Q: The target is a PqqD family protein from the Terrabacteria group, possibly a single domain of it: MIASKTVYKFANNILKRFETGYDSGTYYLYNVTDDVLWAGNYSCKLLLDLLDGEKNTGELKEEFKNILQIDDINAINHSVDVILQELIQKGMIVEV

The starting antibody Fv has these heavy (HC) and light (LC) chains, each numbered sequentially: VH: EVQLQQSGTVLARPGASVKMSCEASGYTFTDYLTHWLKKRPGQGLEWIGTINPKNGKTSYNQRFKGKAKLTAVTSTSTAYMELSSLTNEDSAVYYCTRENGLLLFRYLLDYWGQGTTLTVSS VL: DIQMTQTTSSLSASLGDRVTISCRASQDLSKRVTWYQQKPDGTVKLLIYYSDILASGVPSRFSGSGSGTDYSLTISNLEQEDVANYFCQQTLELPLTFGGGTKLEIK

The two are predicted to dock like this:
Amino acid sequence: MIASKTVYKFANNILKRFETGYDSGTYYLYNVTDDVLWAGNYSCKLLLDLLDGEKNTGELKEEFKNILQIDDINAINHSVDVILQELIQKGMIVEV
Amino acid sequence: EVQLQQSGTVLARPGASVKMSCEASGYTFTDYLTHWLKKRPGQGLEWIGTINPKNGKTSYNQRFKGKAKLTAVTSTSTAYMELSSLTNEDSAVYYCTRENGLLLFRYLLDYWGQGTTLTVSS
Amino acid sequence: DIQMTQTTSSLSASLGDRVTISCRASQDLSKRVTWYQQKPDGTVKLLIYYSDILASGVPSRFSGSGSGTDYSLTISNLEQEDVANYFCQQTLELPLTFGGGTKLEIK
């Protein structure tokens, strides 16, 4: 679905905001150009903070797994692919 | 093994208050939000609210503000819901449930208590 | 509030059948839909999240699909243990809202 060697970075004109409240936080991405808002949980913030325009998707998944210290790698890898695909569709991230 | 053990059936009179419990085990209680839901016969589930046991902060459905009060005691890993000024409309089964925030998606209720039945009658 | 509608309140089917349970939202959910199974003893399990992702430990005969406002749960090769109430939930925003449920019976 997402190739493991593909590298992604945030598109231009993406505003990022993390808001805390009763929960561990909500991470907002706003595409100023397309007027599109996306929201994710704290785990999404941890994942997306790893996007540096140099790590490929395989490296991203491995590093994310280590941050969460989760043993079920298949469930996390699929969820990462799903989130990345949605962000691509919404114009939040682009292939390097 | 993750478990949420809820307190037993409650019989109450109109105008009274009731406090029911939800005891968590098999996980770190303070790392997960606890939600409360209401189920009346012939109706879908209604979300009452949620509590973060780590900091005690809550979020309520506007419909239940002033009706429900959510608290948590971290030393016993127990969440509580108090319902006040009871009426027949409060007769329902009430569930506590855990939100799993590690799955990259919000509001996933992965473990549920068995439910507490409240009957309000005169 | 986002309204979730399951128009079929009960379903009767035979062992081995394929059944599909529908759920409709009052607005686009961007696949933020979960499905739950509530057994006759009252126990509830999370089956599907993000419209089509199978939760850990759920048999592969369960599947989900849909996008936008229309979502469905499919159970293939129906077994006796599948007798339950199935309901959807939107996971887009608070307040959380749920479908009214579809009770599945084996005839």

A: All structures and effects on binding described here are computed, not measured.

Q: What happens with valine in place of HC Leu104 and glutamine in place of HC Phe105?

A: This design is expected to reduce affinity sharply. In the parent sequence, these CDR-H3 residues cover a largely hydrophobic, helical patch of the target: Leu104 reaches Cys44, Leu47, Phe64, Val80 and Ile83, while Phe105 rests on Val82 and Ile83. The new design cannot be placed reliably on the target. Shortening one side chain and making the other polar probably weakens this anchor.

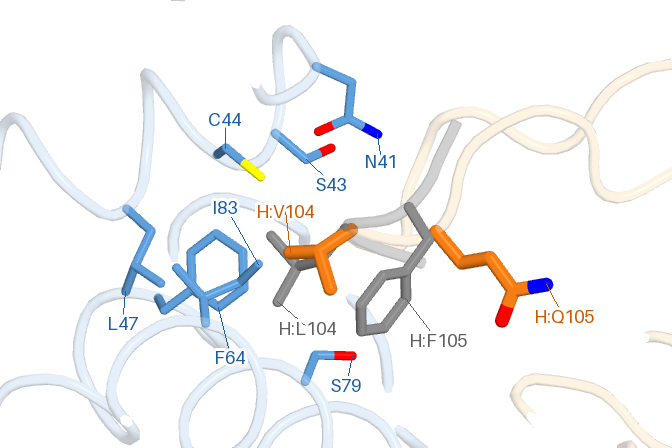
Valine in place of HC Leu104 and glutamine in place of HC Phe105 near target Phe64 and Ile83, with old side chains gray, new ones orange and target residues blue. The close-ups each come from a single predicted structure, whose polar contacts are dashed; the description keeps to bonds found in a majority of the models.

Q: And aspartate in place of LC Tyr50, with phenylalanine in place of LC Leu94?

A: The pair is expected to reduce affinity. Tyr50, in CDR-L2, lies against target Val82 and hydrogen-bonds to target Glu86. Aspartate loses that bond, hardly reaches Val82 and may be repelled by Glu86. Phe94 keeps leucine's contact with target Tyr22, so position 50 is the likelier cause.

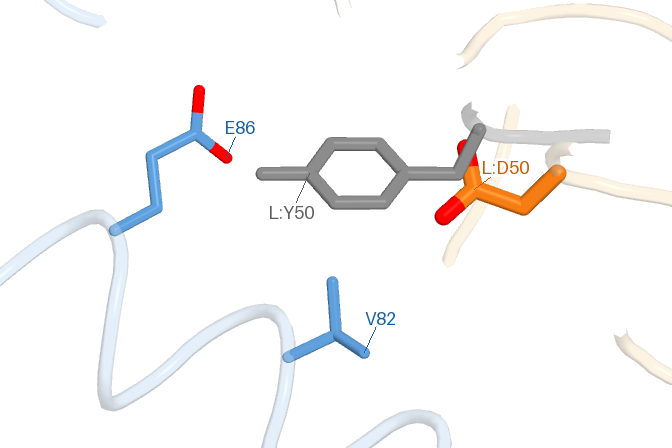
Aspartate in place of LC Tyr50, with target Val82 and Glu86.

Q: What about phenylalanine in place of HC Lys57 and histidine in place of HC Leu102?

A: Affinity is expected to stay about the same. Phe57, in CDR-H2, meets target Tyr22 as lysine does. Leu102 only skims the target, and although histidine settles against target Ile70, that brings no evident benefit.

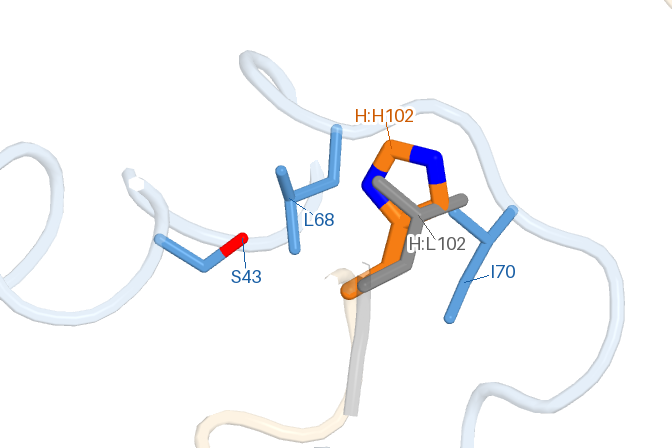
Histidine in place of HC Leu102, with target Ser43, Leu68 and Ile70.

Q: Does glycine in place of HC Lys57 matter?

A: Little change in affinity is expected. Position 57 nearly loses touch with target Tyr22, as does HC Leu33, suggesting that these contacts contribute little.

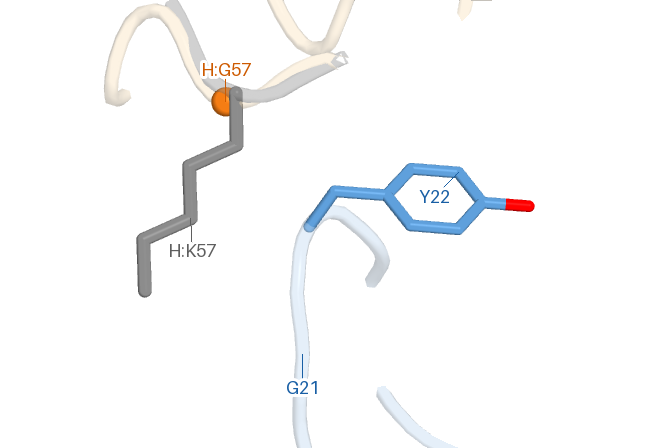
Glycine in place of HC Lys57, with target Gly21 and Tyr22.

Q: How about asparagine in place of HC Leu102 and leucine in place of HC Phe105?

A: Together they are expected to reduce affinity. Asn102 contacts target Ile70, but Leu105 loses phenylalanine's packing on target Val82 and Ile83 and its backbone hydrogen bond to target Asn41. The bond from LC Tyr50 to target Glu86 also disappears. Leucine may be too small to substitute for the ring.

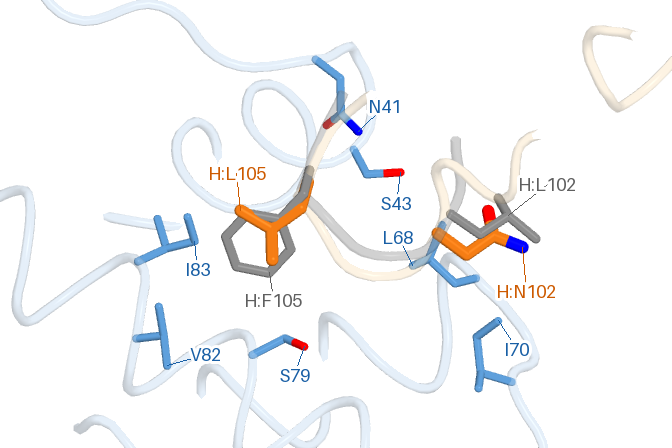
Asparagine in place of HC Leu102 and leucine in place of HC Phe105, with target Asn41, Ile70, Val82 and Ile83.

Q: And aspartate in place of HC Leu102, again with leucine in place of HC Phe105?

A: This version is expected to reduce affinity greatly. The same losses recur, and HC Leu104 also leaves target Leu47. Only aspartate versus asparagine separates the two designs, so a negative charge beside hydrophobic target Ile70 probably adds to the cost.

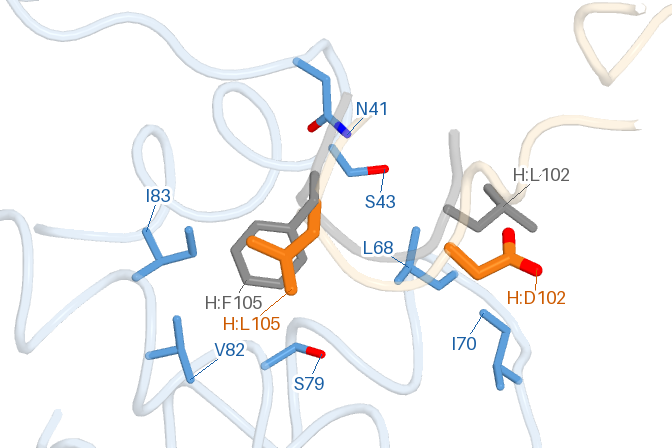
Aspartate in place of HC Leu102 and leucine in place of HC Phe105, with target Leu68, Ile70 and Ile83.

Q: What of valine in place of HC Asn52 and threonine in place of HC Leu104?

A: These replacements are expected to reduce affinity substantially. Valine cannot make the hydrogen bond from Asn52, in CDR-H2, to the backbone of target Tyr22, and it contacts target Asp23 instead. Threonine bonds to the backbone of target Ser79 but falls short of target Leu47 and Val80. Either loss could be responsible.

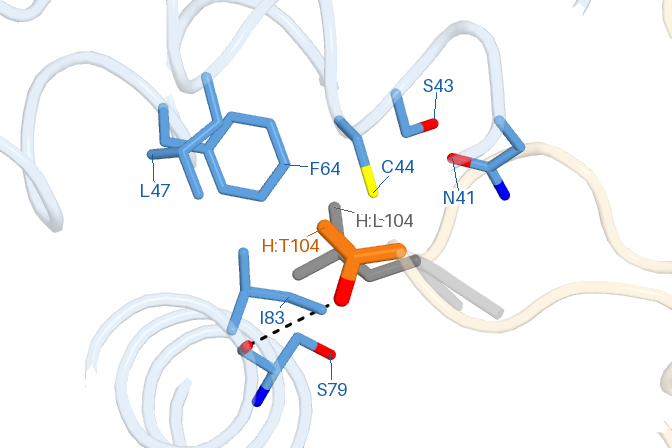
Threonine in place of HC Leu104, with target Cys44, Leu47, Phe64, Ser79 and Ile83.

Q: What does glutamate in place of HC Gly101 do?

A: It is expected to enhance affinity, and this design becomes the parent sequence. Glycine offers only backbone hydrogen bonds, to target Asn41 and Ser43. Glutamate keeps them and reaches a target loop, bonding to both the side chain and backbone of Ser24. That gain apparently outweighs the like charge of nearby target Asp23.

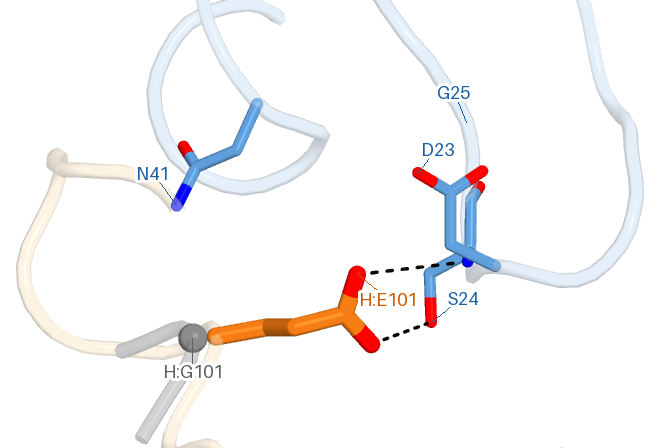
Glutamate in place of HC Gly101, with target Asp23, Ser24 and Asn41.

Q: And serine in place of HC Asn55?

A: Expected affinity is essentially unchanged. Here asparagine only brushes target Gly21 and Tyr22, and serine still brushes Tyr22, so little is at stake.

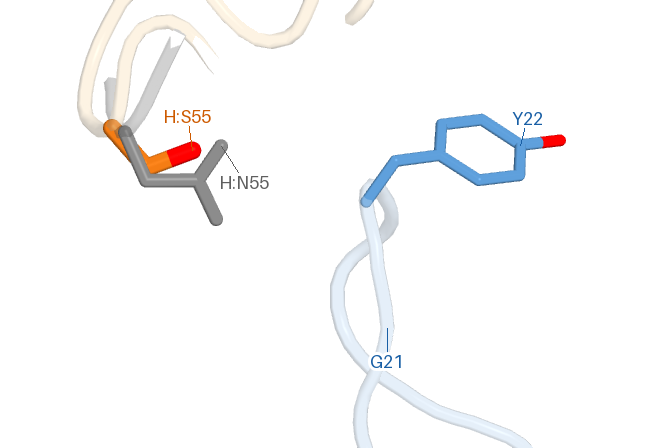
Serine in place of HC Asn55, with target Gly21 and Tyr22.

Q: What about glycine in place of HC Arg106 and isoleucine in place of LC Leu29?

A: The design is expected to leave affinity much as it is. Glycine gives up most of arginine's contact with target Asn41, seemingly at little cost. Neither residue at LC position 29 touches the target consistently.

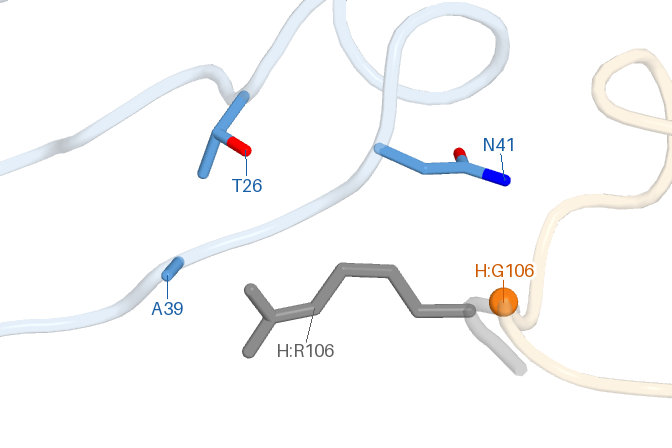
Glycine in place of HC Arg106, with target Thr26, Ala39 and Asn41.

Q: How does glutamate in place of both LC Ala55 and LC Leu94 fare?

A: The combination is expected to enhance affinity, so both replacements join the parent sequence. Glu94, in CDR-L3, still lies against target Tyr22 and adds a hydrogen bond that leucine cannot make. HC Asn55 also gains a bond to that tyrosine's backbone. LC position 55 has no lasting target contact before or after, making Glu94 the more plausible contributor, though neither is tested alone.

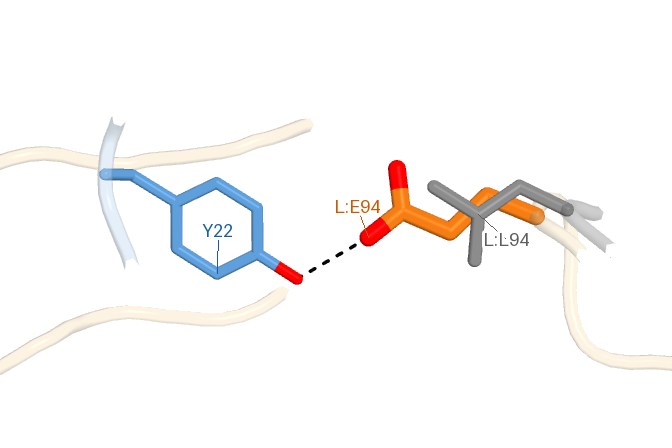
Glutamate in place of LC Leu94, with target Tyr22.

Q: And isoleucine in place of HC Asn52?

A: On its own, it is expected to reduce affinity steeply. Isoleucine touches target Tyr22 and Asp23, but the hydrogen bonds from both Asn52 and HC Asn55 to the Tyr22 backbone vanish. As the earlier valine also suggests, hydrophobic contact seems a poor substitute for a polar partner here.

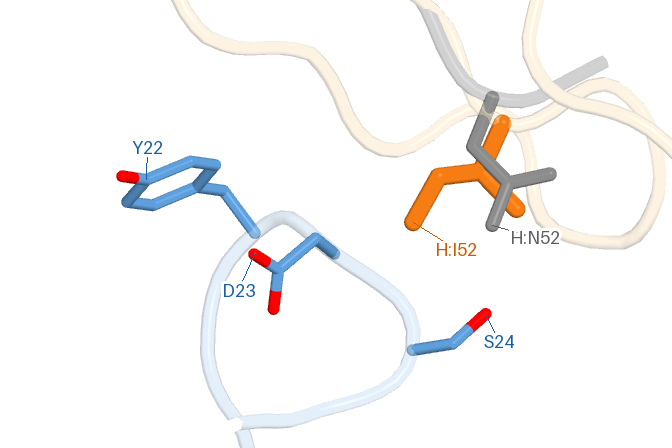
Isoleucine in place of HC Asn52, with target Tyr22, Asp23 and Ser24.

Q: What happens with glycine in place of HC Leu103 and proline in place of HC Leu104?

A: This pairing is expected to reduce affinity. Gly103 preserves the backbone hydrogen bond to target Asn41, but of the patch that Leu104 covers, proline retains only target Ser79. Lost hydrophobic burial is the likely reason, although both replacements could also alter the loop's shape.

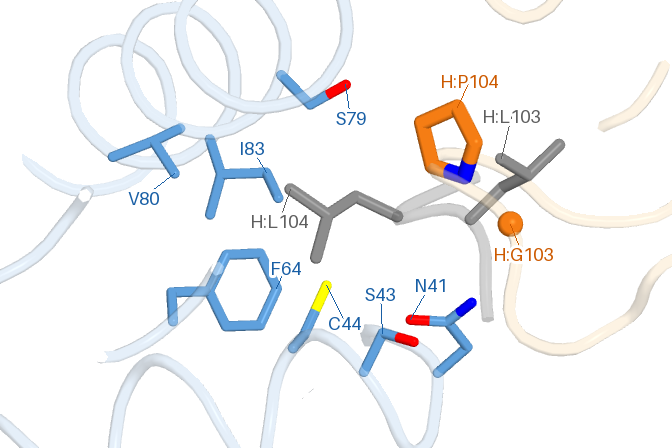
Glycine in place of HC Leu103 and proline in place of HC Leu104, with target Asn41, Phe64, Ser79 and Ile83.

Q: What about histidine in place of HC Leu103 and leucine in place of LC Ser56?

A: The two are expected to enhance affinity and are carried into the parent sequence. Their own contacts do not explain why: His103 keeps the backbone bond to target Asn41, and Leu56, like serine, only grazes target Asp72. Elsewhere, LC Tyr50 packs against target Glu86, and HC Arg106 shifts from target Thr26 toward Tyr22 and Asp23, though that shift also occurs in the preceding design.

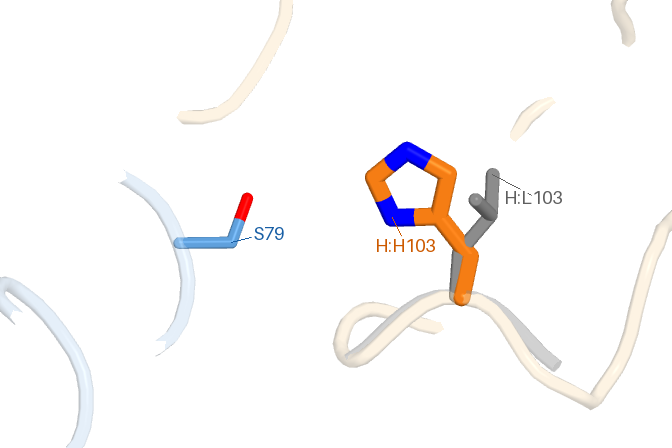
Histidine in place of HC Leu103, with target Ser79.

Q: And alanine in place of HC Arg106, with methionine in place of LC Leu56?

A: No real difference in affinity is expected, so the parent sequence stays. Alanine loses arginine's salt bridge to target Asp23 and hydrogen bond to target Tyr22, while Met56 makes no steady contact. As with the earlier glycine, the arginine looks dispensable.

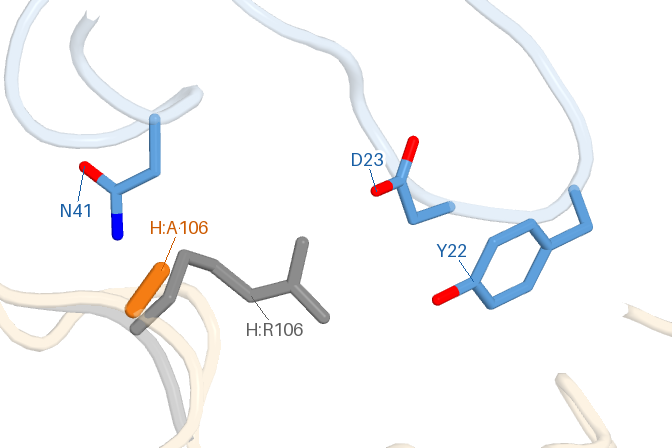
Alanine in place of HC Arg106, with target Tyr22, Asp23 and Asn41.

Q: Which design is best overall?

A: The one carrying HC Glu101 and His103 with LC Glu55, Leu56 and Glu94. Its interface is modelled with confidence, and it is expected to enhance affinity greatly over the starting antibody: VH: EVQLQQSGTVLARPGASVKMSCEASGYTFTDYLTHWLKKRPGQGLEWIGTINPKNGKTSYNQRFKGKAKLTAVTSTSTAYMELSSLTNEDSAVYYCTRENELHLFRYLLDYWGQGTTLTVSS VL: DIQMTQTTSSLSASLGDRVTISCRASQDLSKRVTWYQQKPDGTVKLLIYYSDILELGVPSRFSGSGSGTDYSLTISNLEQEDVANYFCQQTLEEPLTFGGGTKLEIK

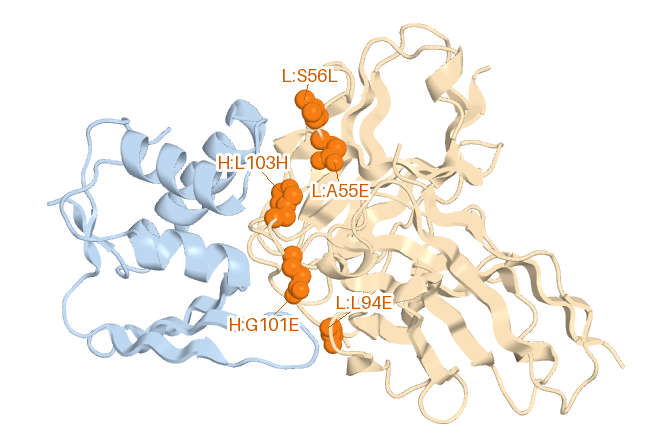
The whole final complex, with the target pale blue, the binder pale orange and side chains that differ from the start as orange spheres.

Q: What does this target want from a binder?

A: On the target's helical patch, the predictions favor a leucine at HC 104 reaching Leu47, Phe64 and Val80, and an aromatic ring at HC 105 over Val82 and Ile83. Alongside, LC Tyr50 and Arg32 pair with target Glu86. At the target's loop they favor hydrogen-bonding side chains: HC Asn52 for the Tyr22 backbone, HC Glu101 for Ser24 and probably LC Glu94 for Tyr22. HC positions 55, 57 and 106 appear tolerant.

They disfavor hydrophobic replacements at HC 52 and aspartate at HC 102. Judging from paired replacements, smaller or polar side chains at HC 104 and 105, and aspartate at LC 50, are also best avoided.